# Mutations in an antibody Fv directed at a four helix bundle protein

The target was a four helix bundle protein, possibly a single domain of it: MPAVRSYRDLKVWQHAMDLTVVVYELTRSFPRDEQYGLTSQVRRSVVSVAANIAEGYGRSTKPAYLNFLRIAQGSLKETETHLILASRLSNCDEAVVTELLSQTDERGRMLRGLIVSLEAHTSH

The starting Fv, with heavy (HC) and light (LC) chains each numbered sequentially: VH: QVQLVQSGAEVKKPGASVKVSCKAFGYNYTGLRAHWVRQAPGQGLEWVGWIIPGNGNTNYAQKFQGRVTMTRDTSISTAYMELSRLRSDDTAVYYCARPRPFLWGAAIWGQGTMVTVSS VL: DIQMTQSPSSVSASVGDRVTIACRASESITKGLNWYQQRPGKAPQLLIKAADKLQSGVPSRFSGSGSGTDFTLTINSLQPEDFATYYCQQYYDYDWTFGGGTKLEIK

Folding the sequences together gives this model.
Amino acid sequence: MPAVRSYRDLKVWQHAMDLTVVVYELTRSFPRDEQYGLTSQVRRSVVSVAANIAEGYGRSTKPAYLNFLRIAQGSLKETETHLILASRLSNCDEAVVTELLSQTDERGRMLRGLIVSLEAHTSH
Amino acid sequence: QVQLVQSGAEVKKPGASVKVSCKAFGYNYTGLRAHWVRQAPGQGLEWVGWIIPGNGNTNYAQKFQGRVTMTRDTSISTAYMELSRLRSDDTAVYYCARPRPFLWGAAIWGQGTMVTVSS
Amino acid sequence: DIQMTQSPSSVSASVGDRVTIACRASESITKGLNWYQQRPGKAPQLLIKAADKLQSGVPSRFSGSGSGTDFTLTINSLQPEDFATYYCQQYYDYDWTFGGGTKLEIK
Repeated sequence: MPAVRSYRDLKVWQHAMDLTVVVYELTRSFPRDEQYGLTSQVRRSVVSVAANIAEGYGRSTKPAYLNFLRIAQGSLKETETHLILASRLSNCDEAVVTELLSQTDERGRMLRGLIVSLEAHTSH
Repeated sequence: QVQLVQSGAEVKKPGASVKVSCKAFGYNYTGLRAHWVRQAPGQGLEWVGWIIPGNGNTNYAQKFQGRVTMTRDTSISTAYMELSRLRSDDTAVYYCARPRPFLWGAAIWGQGTMVTVSS
Repeated sequence: DIQMTQSPSSVSASVGDRVTIACRASESITKGLNWYQQRPGKAPQLLIKAADKLQSGVPSRFSGSGSGTDFTLTINSLQPEDFATYYCQQYYDYDWTFGGGTKLEIK
């Protein structure tokens, strides 16, 4: 398989895609009442994490790239909020959400590391 | 309860091929990677590659590029690793491993498949 | 490829000793590091995830630390069941790499 020289080679994007898969599988078990509520909202926010990383990578300037990475951070926090809410509403086990939030924390650190690295090269 | 069950031990001659299977029970995440790792007797762990069962995409360690082929049959929840042109130094236990969906970095390992390559 | 350098390759210790094993990544992996324990004839068993988080059921005498490139596994008050081979593994990159292993032998 040839290497893809694009946003698909970014580790942060690859991890965001795996998070998306897991959230989609988790939300299959949510009550039908949430189909257009919490299920829809958390799926939208988690997809936006990977999508905004890819969008930023495709921009021609570093400030534009950074802007989309910060939007991806926001989408990740939104996803965390929806997962915490899902647990409090008994749509899924608190133990499952606790483990998944550990994953979102690690992915958040990856995003922040990339942002800090890019900011260091633009400062002067 | 999630289990990965691998095919039985194999004895092969140099130049032959071997195909090891890994069937998942209680695991239905075809969008997550299935990994293969081997360990020669008395040696460390060596990553062979991964496959995403849902779309068949693969990535192989450079050492195995051109000799390994990973495939799957999602209808029976099974991943495969085939290694061709076997040499005596391919003698190893071959493990499959899959990520736990809610635990970053945690993996479920198969029991291992001993492949012995000898004249 | 992210190279994982593990040291020492072997250590002899007595029951009750404190043992420290080091693992160094060739580039930052944040906390994307596992520690495994492998007993003879068995598959590797996860001991520590995310560099410092104990897997459920693992005794508290095990601990991990580190971030970035330098990581440590510590066993406080070594027990007879702890002699095994220990591996670090990075999962920051999906092309996994493992340390060379540390064989812990009882003296």

All structures and binding outcomes described here were computed, not measured.

## CDR-H2

Round 1 introduced HC T58R, which was predicted to be severely damaging. HC Thr58 had no steady contact with the target, and the arginine variant could not be placed on the target with confidence. The contacts therefore did not explain the loss. The starting design remained the reference, the best design so far and the basis for the next round.

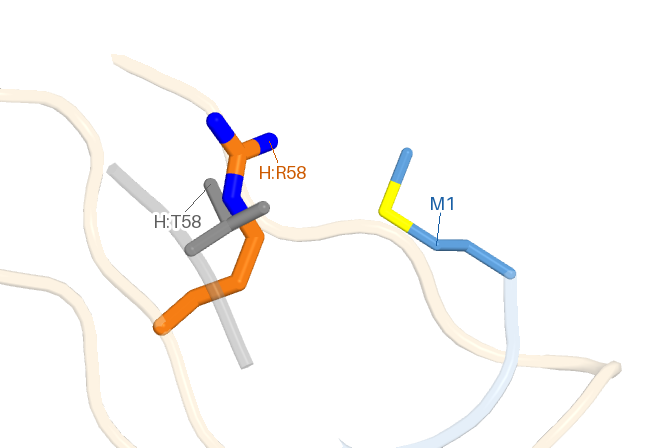
HC T58R, with the old side chain in gray, the new one in orange and target Met1 in blue. Throughout, dashed lines are the polar contacts of just the one model drawn; a bond that most other predictions lack is treated as absent in the text.

Round 2 tested HC T58N, and predicted affinity again fell sharply, with no reliable model of the complex. Asparagine is small and neutral, so bulk or charge could not account for both results. The β-branched threonine may have supported the local structure around CDR-H2. It was retained.

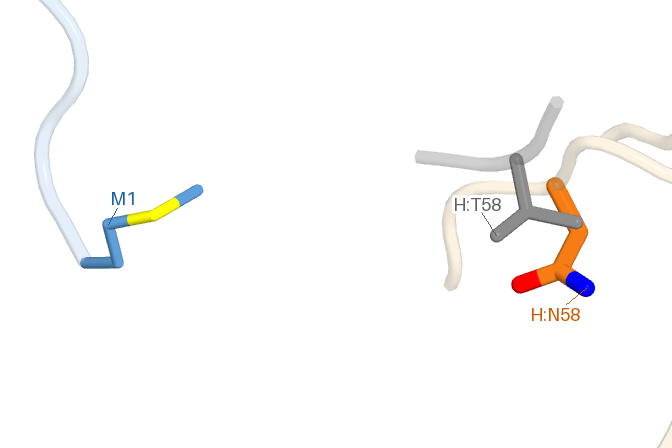
HC T58N, shown with target Met1.

## CDR-H3 and CDR-L3

Round 3 combined HC F102L and HC G105T in CDR-H3, a pair computed to be favorable. HC Phe102 had rested against target Val22, Leu26 and Val96, whereas the smaller leucine reached only Val96. HC Gly105 had made no lasting contact, but threonine formed a hydrogen bond with target Gln103. Nearby, HC Trp104 gained packing against target Asp18, Leu19 and Val22, while LC Tyr94 stopped packing against target Asp18. The gains apparently outweighed the losses, although this round alone could not separate the mutations. The double mutant became the reference.

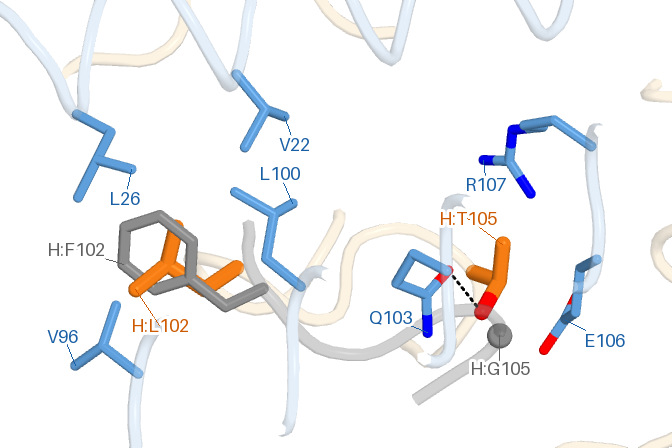
HC F102L and HC G105T, with target Val22, Leu26, Val96, Leu100, Gln103, Glu106 and Arg107.

In round 4, LC Y91N made the modelled interaction weaker. In the reference, LC Tyr91 of CDR-L3 lay against target Glu106 and hydrogen-bonded to it. Asparagine did neither and only grazed target His15, probably because it was too short to carry a polar group to the glutamate. LC Tyr94 recovered its packing against target Asp18, but this did not compensate, and the mutation was dropped.

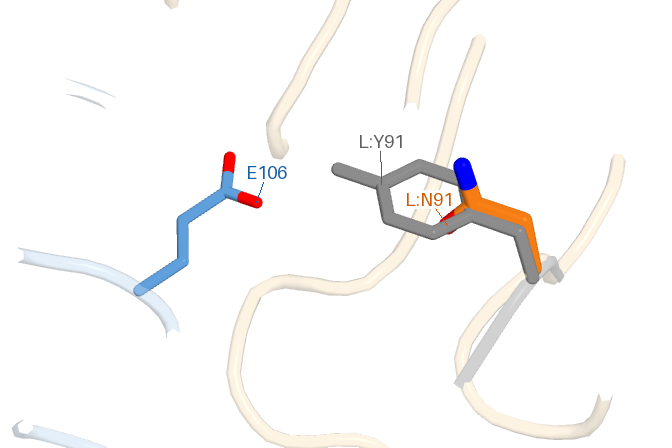
LC Y91N, shown with target Glu106.

Round 5 paired LC Y92L with LC D93G and was computed to be highly unfavorable. LC Tyr92 had packed against target Lys11 and Met110 and made a backbone hydrogen bond to target His15, and LC Asp93 had also touched Lys11. The variant gave no trustworthy binding geometry. Losing a flat ring against these long side chains, or loosening the loop with glycine, could each have contributed. Neither mutation was kept.

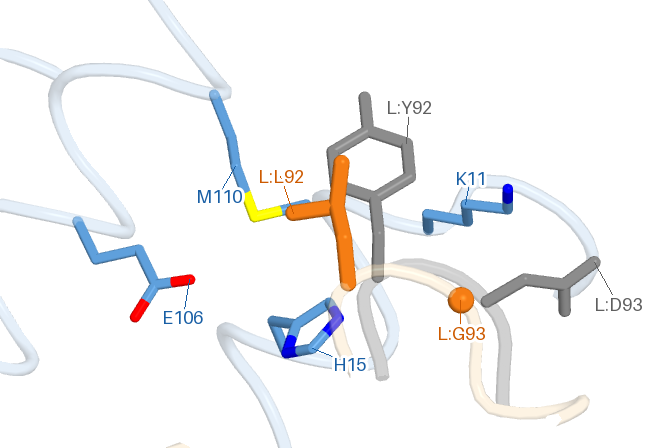
LC Y92L and LC D93G, with target Lys11, His15, Glu106 and Met110.

HC L32I and LC Y94R, made together in round 6, were expected to hurt binding greatly. HC Leu32 of CDR-H1 had sat against target Asp18 and Val21. LC Tyr94 had lain along target Gln14 and His15, with hydrogen bonds to His15 and Asp18. Arginine might seem a natural partner for that aspartate, but the complex could not be modelled with confidence, and neither mutation could be singled out. The reference was unchanged.

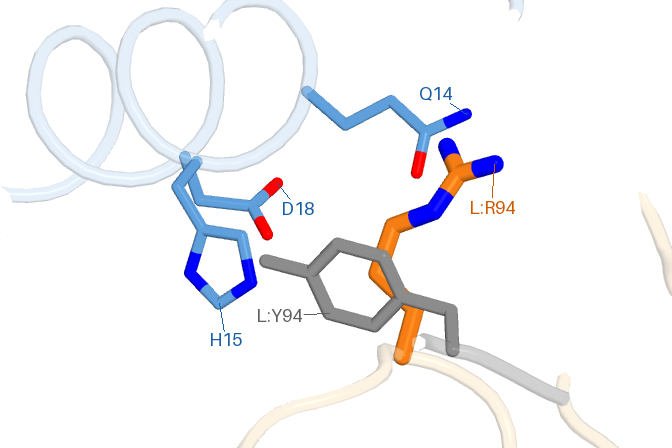
LC Y94R, with target Gln14, His15 and Asp18.

Round 7 made the reversion HC L102F, and predicted affinity rose. Leucine had touched only target Val96, whereas phenylalanine again spanned target Val22, Leu26 and Val96, suggesting that the larger ring covered this hydrophobic patch more fully. This variant became the reference. It differed from the start only by HC G105T, which identified the threonine as the source of the predicted gain in round 3.

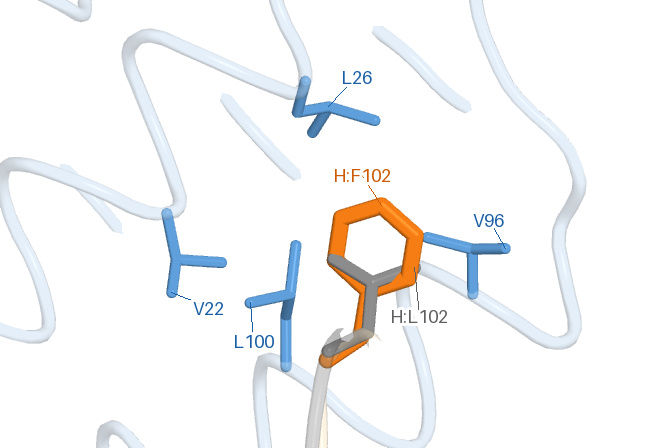
HC L102F, with target Val22, Leu26, Val96 and Leu100.

In round 8, LC Y94N was predicted to be damaging. Asparagine formed a hydrogen bond with target Gln14, but gave up the tyrosine's packing against target Gln14 and His15 and its hydrogen bonds to His15 and Asp18. This polar site seemed to need both the surface of a ring and the reach of its hydroxyl. LC Tyr94 stayed.

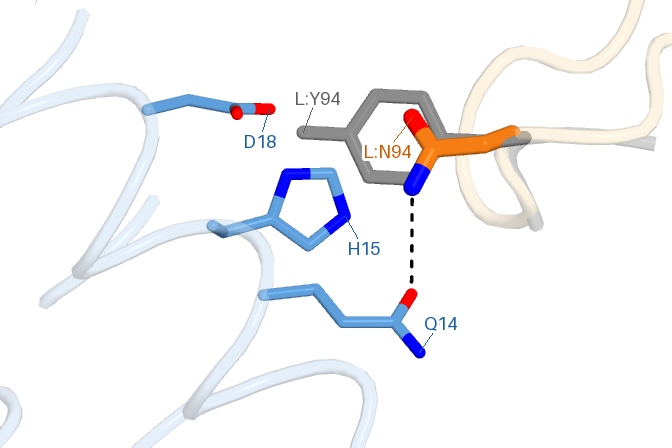
LC Y94N, with target Gln14, His15 and Asp18.

With HC L103S in round 9, the modelled interaction became stronger. Leucine at this CDR-H3 position had leaned on target Gln103, whereas serine hydrogen-bonded to target Glu99. A small hydroxyl side chain plausibly suited these polar neighbors better than a hydrocarbon did. The mutation was carried forward alongside HC G105T.

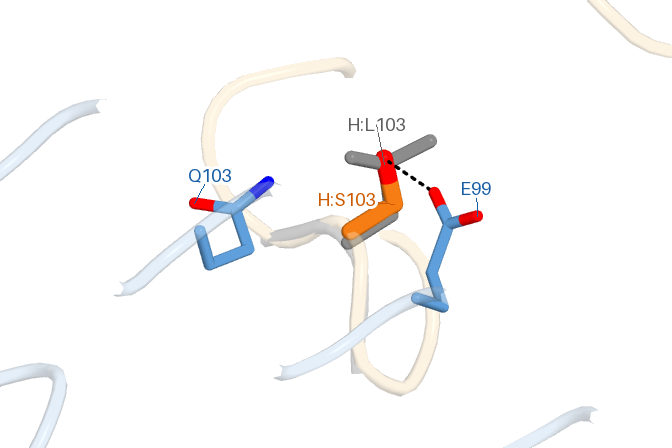
HC L103S, with target Glu99 and Gln103.

## CDR-H1 and CDR-H3

Round 10 introduced HC L32F and HC S103Y, and predicted affinity fell steeply. HC Phe32 kept the leucine's contacts with target Asp18 and Val21 and added Val22. HC Tyr103 replaced the serine's hydrogen bond with packing against target Glu99 and Gln103. However, HC Phe102 and HC Trp104 both lost contact with target Leu100. LC Lys31 also came close to the like-charged target Arg109, while LC Asp93 gained a salt bridge to target Lys11. The added bulk at one or both positions may have shifted the Fv on the helices. The reference was retained.

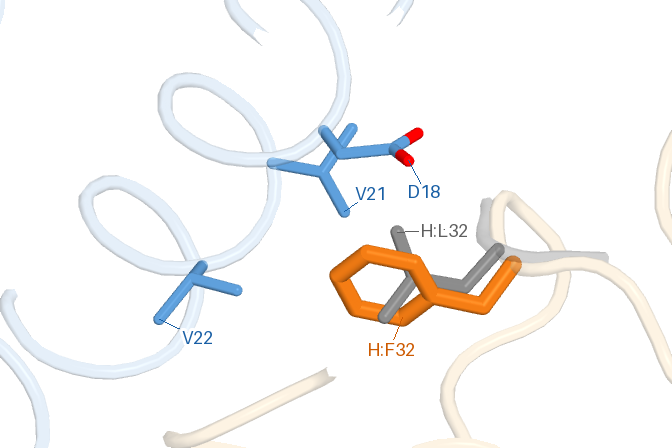
HC L32F, with target Asp18, Val21 and Val22.

HC W104D, in round 11, was predicted to be tolerated, with essentially no change. Tryptophan had covered target Asp18, Leu19, Val22, Leu100 and Gln103. Aspartate kept the Gln103 contact and formed a salt bridge with target Arg107, although it sat near the negative charge of target Asp18. HC Phe102 lost target Leu100 but gained packing against target Glu25 and a backbone hydrogen bond to target Gln103. The new interactions apparently balanced the lost aromatic surface. With no predicted gain, the reference kept tryptophan.

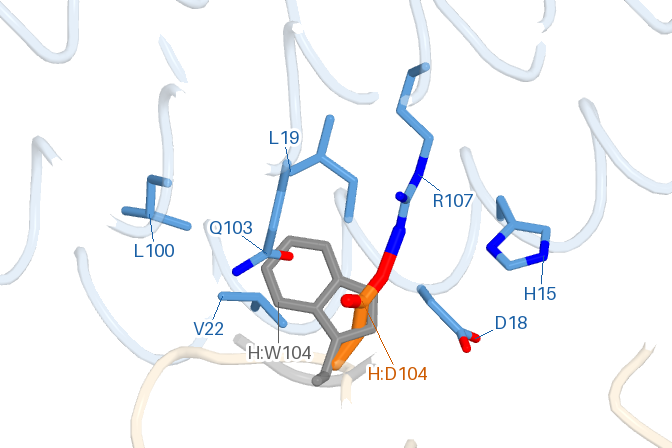
HC W104D, with target His15, Asp18, Leu19, Val22, Leu100, Gln103 and Arg107.

Round 12 combined HC Y29N and HC F102N and was computed to be unfavorable. HC Tyr29 of CDR-H1 had packed against target Val22 and Glu25, whereas asparagine only brushed Val21 and Glu25. HC Asn102 kept target Val96 but lost Val22, Leu26 and Leu100. Elsewhere, LC Gly32 gained a backbone hydrogen bond to target Glu106, and LC Tyr94 packed against target Asp18. Short amides were probably poor cover for the hydrophobic patch, although the share of each mutation was unknown. Both were discarded.

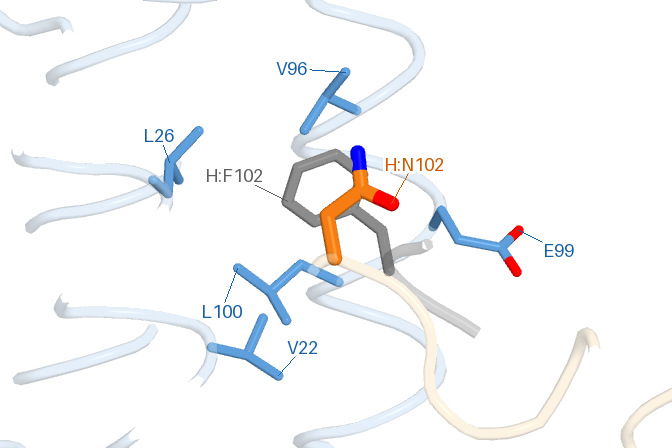
HC F102N, with target Val22, Leu26, Val96, Glu99 and Leu100.

## CDR-H1 and the light-chain loops

In round 13, HC Y29F and LC Y92F left predicted affinity about the same. HC Phe29 still lay against target Glu25, though no longer against Val22. LC Phe92 reproduced the tyrosine's packing with target Lys11 and Met110 and its backbone hydrogen bond to target His15. The rings thus appeared to matter more than the hydroxyls at these positions. The reference kept both tyrosines.

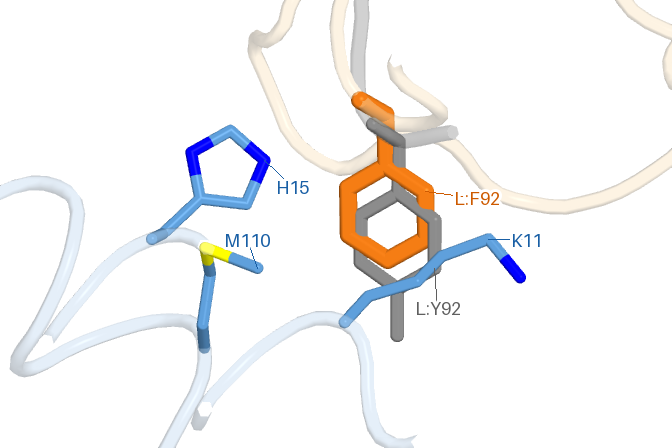
LC Y92F, with target Lys11, His15 and Met110.

Round 14 tested HC Y29L with LC D95F, a combination expected to hurt binding. HC Leu29 retained target Glu25 and lost Val22, as phenylalanine had. Neither aspartate nor phenylalanine at LC position 95 made steady contact with the target, yet the adjacent LC Tyr94 lost its packing against target His15 and its hydrogen bonds to His15 and Asp18. An indirect disturbance of CDR-L3 was plausible, but a cost from the leucine could not be excluded. The reference stood.

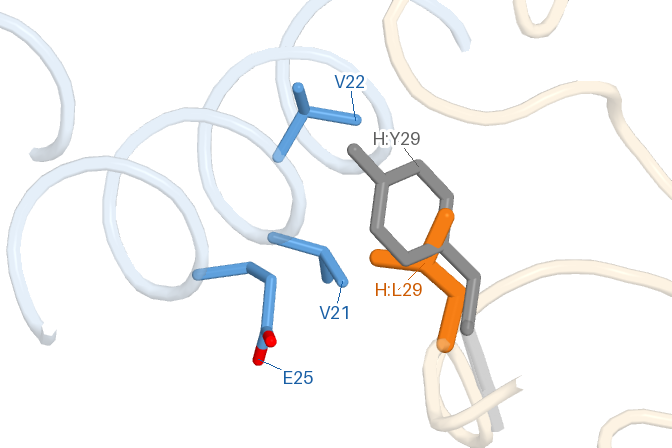
HC Y29L, with target Val21, Val22 and Glu25.

With LC D93K and LC Y94F in round 15, the modelled interaction became far weaker. No dependable bound arrangement emerged, so any explanation rested on the reference. There, LC Asp93 touched target Lys11, where a lysine would bring positive charges together. Phenylalanine at LC position 94 would lack the hydroxyl available for hydrogen bonding to target His15 and Asp18. Either effect could have mattered, and neither mutation was adopted.

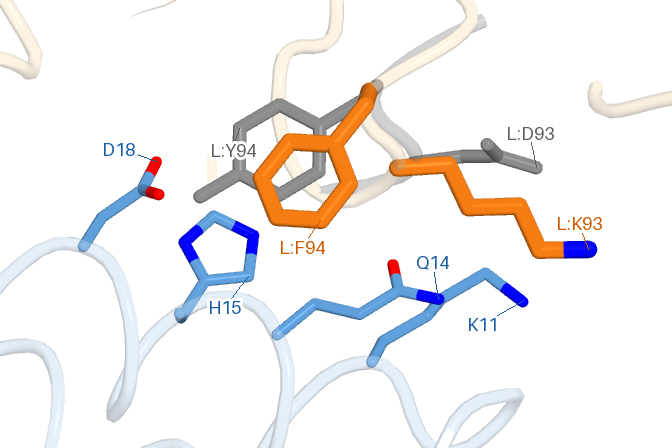
LC D93K and LC Y94F, laid onto the pose of the reference, with target Lys11, Gln14, His15 and Asp18.

Round 16 paired HC N28T with LC K31G and was predicted to be advantageous. HC position 28, in CDR-H1, had no steady target contact before or after. LC position 31, in CDR-L1, only skimmed target Glu106 in either form, and HC Phe102 lost its contact with target Leu100. These contacts did not explain the gain. Removing a positive charge that could approach target Arg109, as in round 10, may have helped, but neither mutation was tested alone. Both entered the reference.

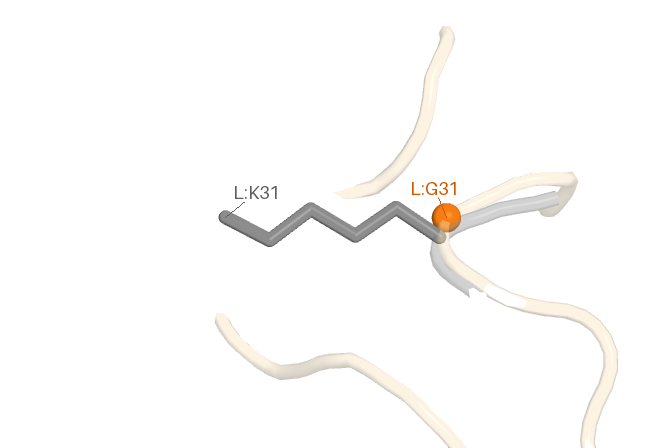
LC K31G, with no target residue close enough to be drawn.

## The whole interface

The best design came from round 16, carried HC N28T, HC L103S, HC G105T and LC K31G, and was predicted to bind far better than the start: VH: QVQLVQSGAEVKKPGASVKVSCKAFGYTYTGLRAHWVRQAPGQGLEWVGWIIPGNGNTNYAQKFQGRVTMTRDTSISTAYMELSRLRSDDTAVYYCARPRPFSWTAAIWGQGTMVTVSS VL: DIQMTQSPSSVSASVGDRVTIACRASESITGGLNWYQQRPGKAPQLLIKAADKLQSGVPSRFSGSGSGTDFTLTINSLQPEDFATYYCQQYYDYDWTFGGGTKLEIK

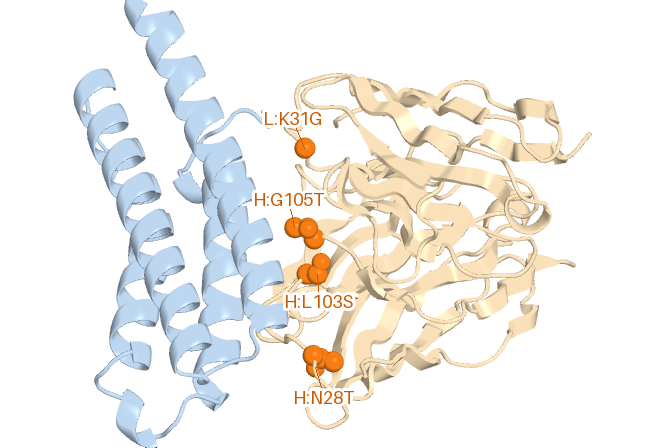
The final complex, with the target in pale blue, the Fv in pale orange and side chains that differ from the start as orange spheres.

On the heavy chain, the predictions favored a large hydrophobic ring, HC Phe102, over target Val22, Leu26 and Val96. Beside it, HC Tyr29 and HC Leu32 packed along the helix running from target Asp18 to Glu25. Small hydroxyl side chains were preferred at the polar edge of this patch: HC Thr105 for target Gln103, and HC Ser103 near target Glu99, although the serine's hydrogen bond was not among the final model's main contacts. HC position 104 accepted either a broadly packing tryptophan or an aspartate paired with target Arg107.

On the light chain, the predictions favored LC Tyr91 for target Glu106, LC Tyr94 for target His15 and Asp18, and tyrosine or phenylalanine at LC position 92 against target Lys11 and Met110. Salt bridges from HC Arg33 to target Asp18 and from LC Lys49 to target Glu99 were present in both the starting and final models, but were never tested.

The predictions argued against shortening HC Phe102, LC Tyr91 or LC Tyr94, and against replacing HC Thr58, despite its lack of steady contact. Less certainly, because the mutations came in pairs, they also disfavored bulky rings at HC positions 32 and 103 and substitutions of LC Asp93 or LC Asp95.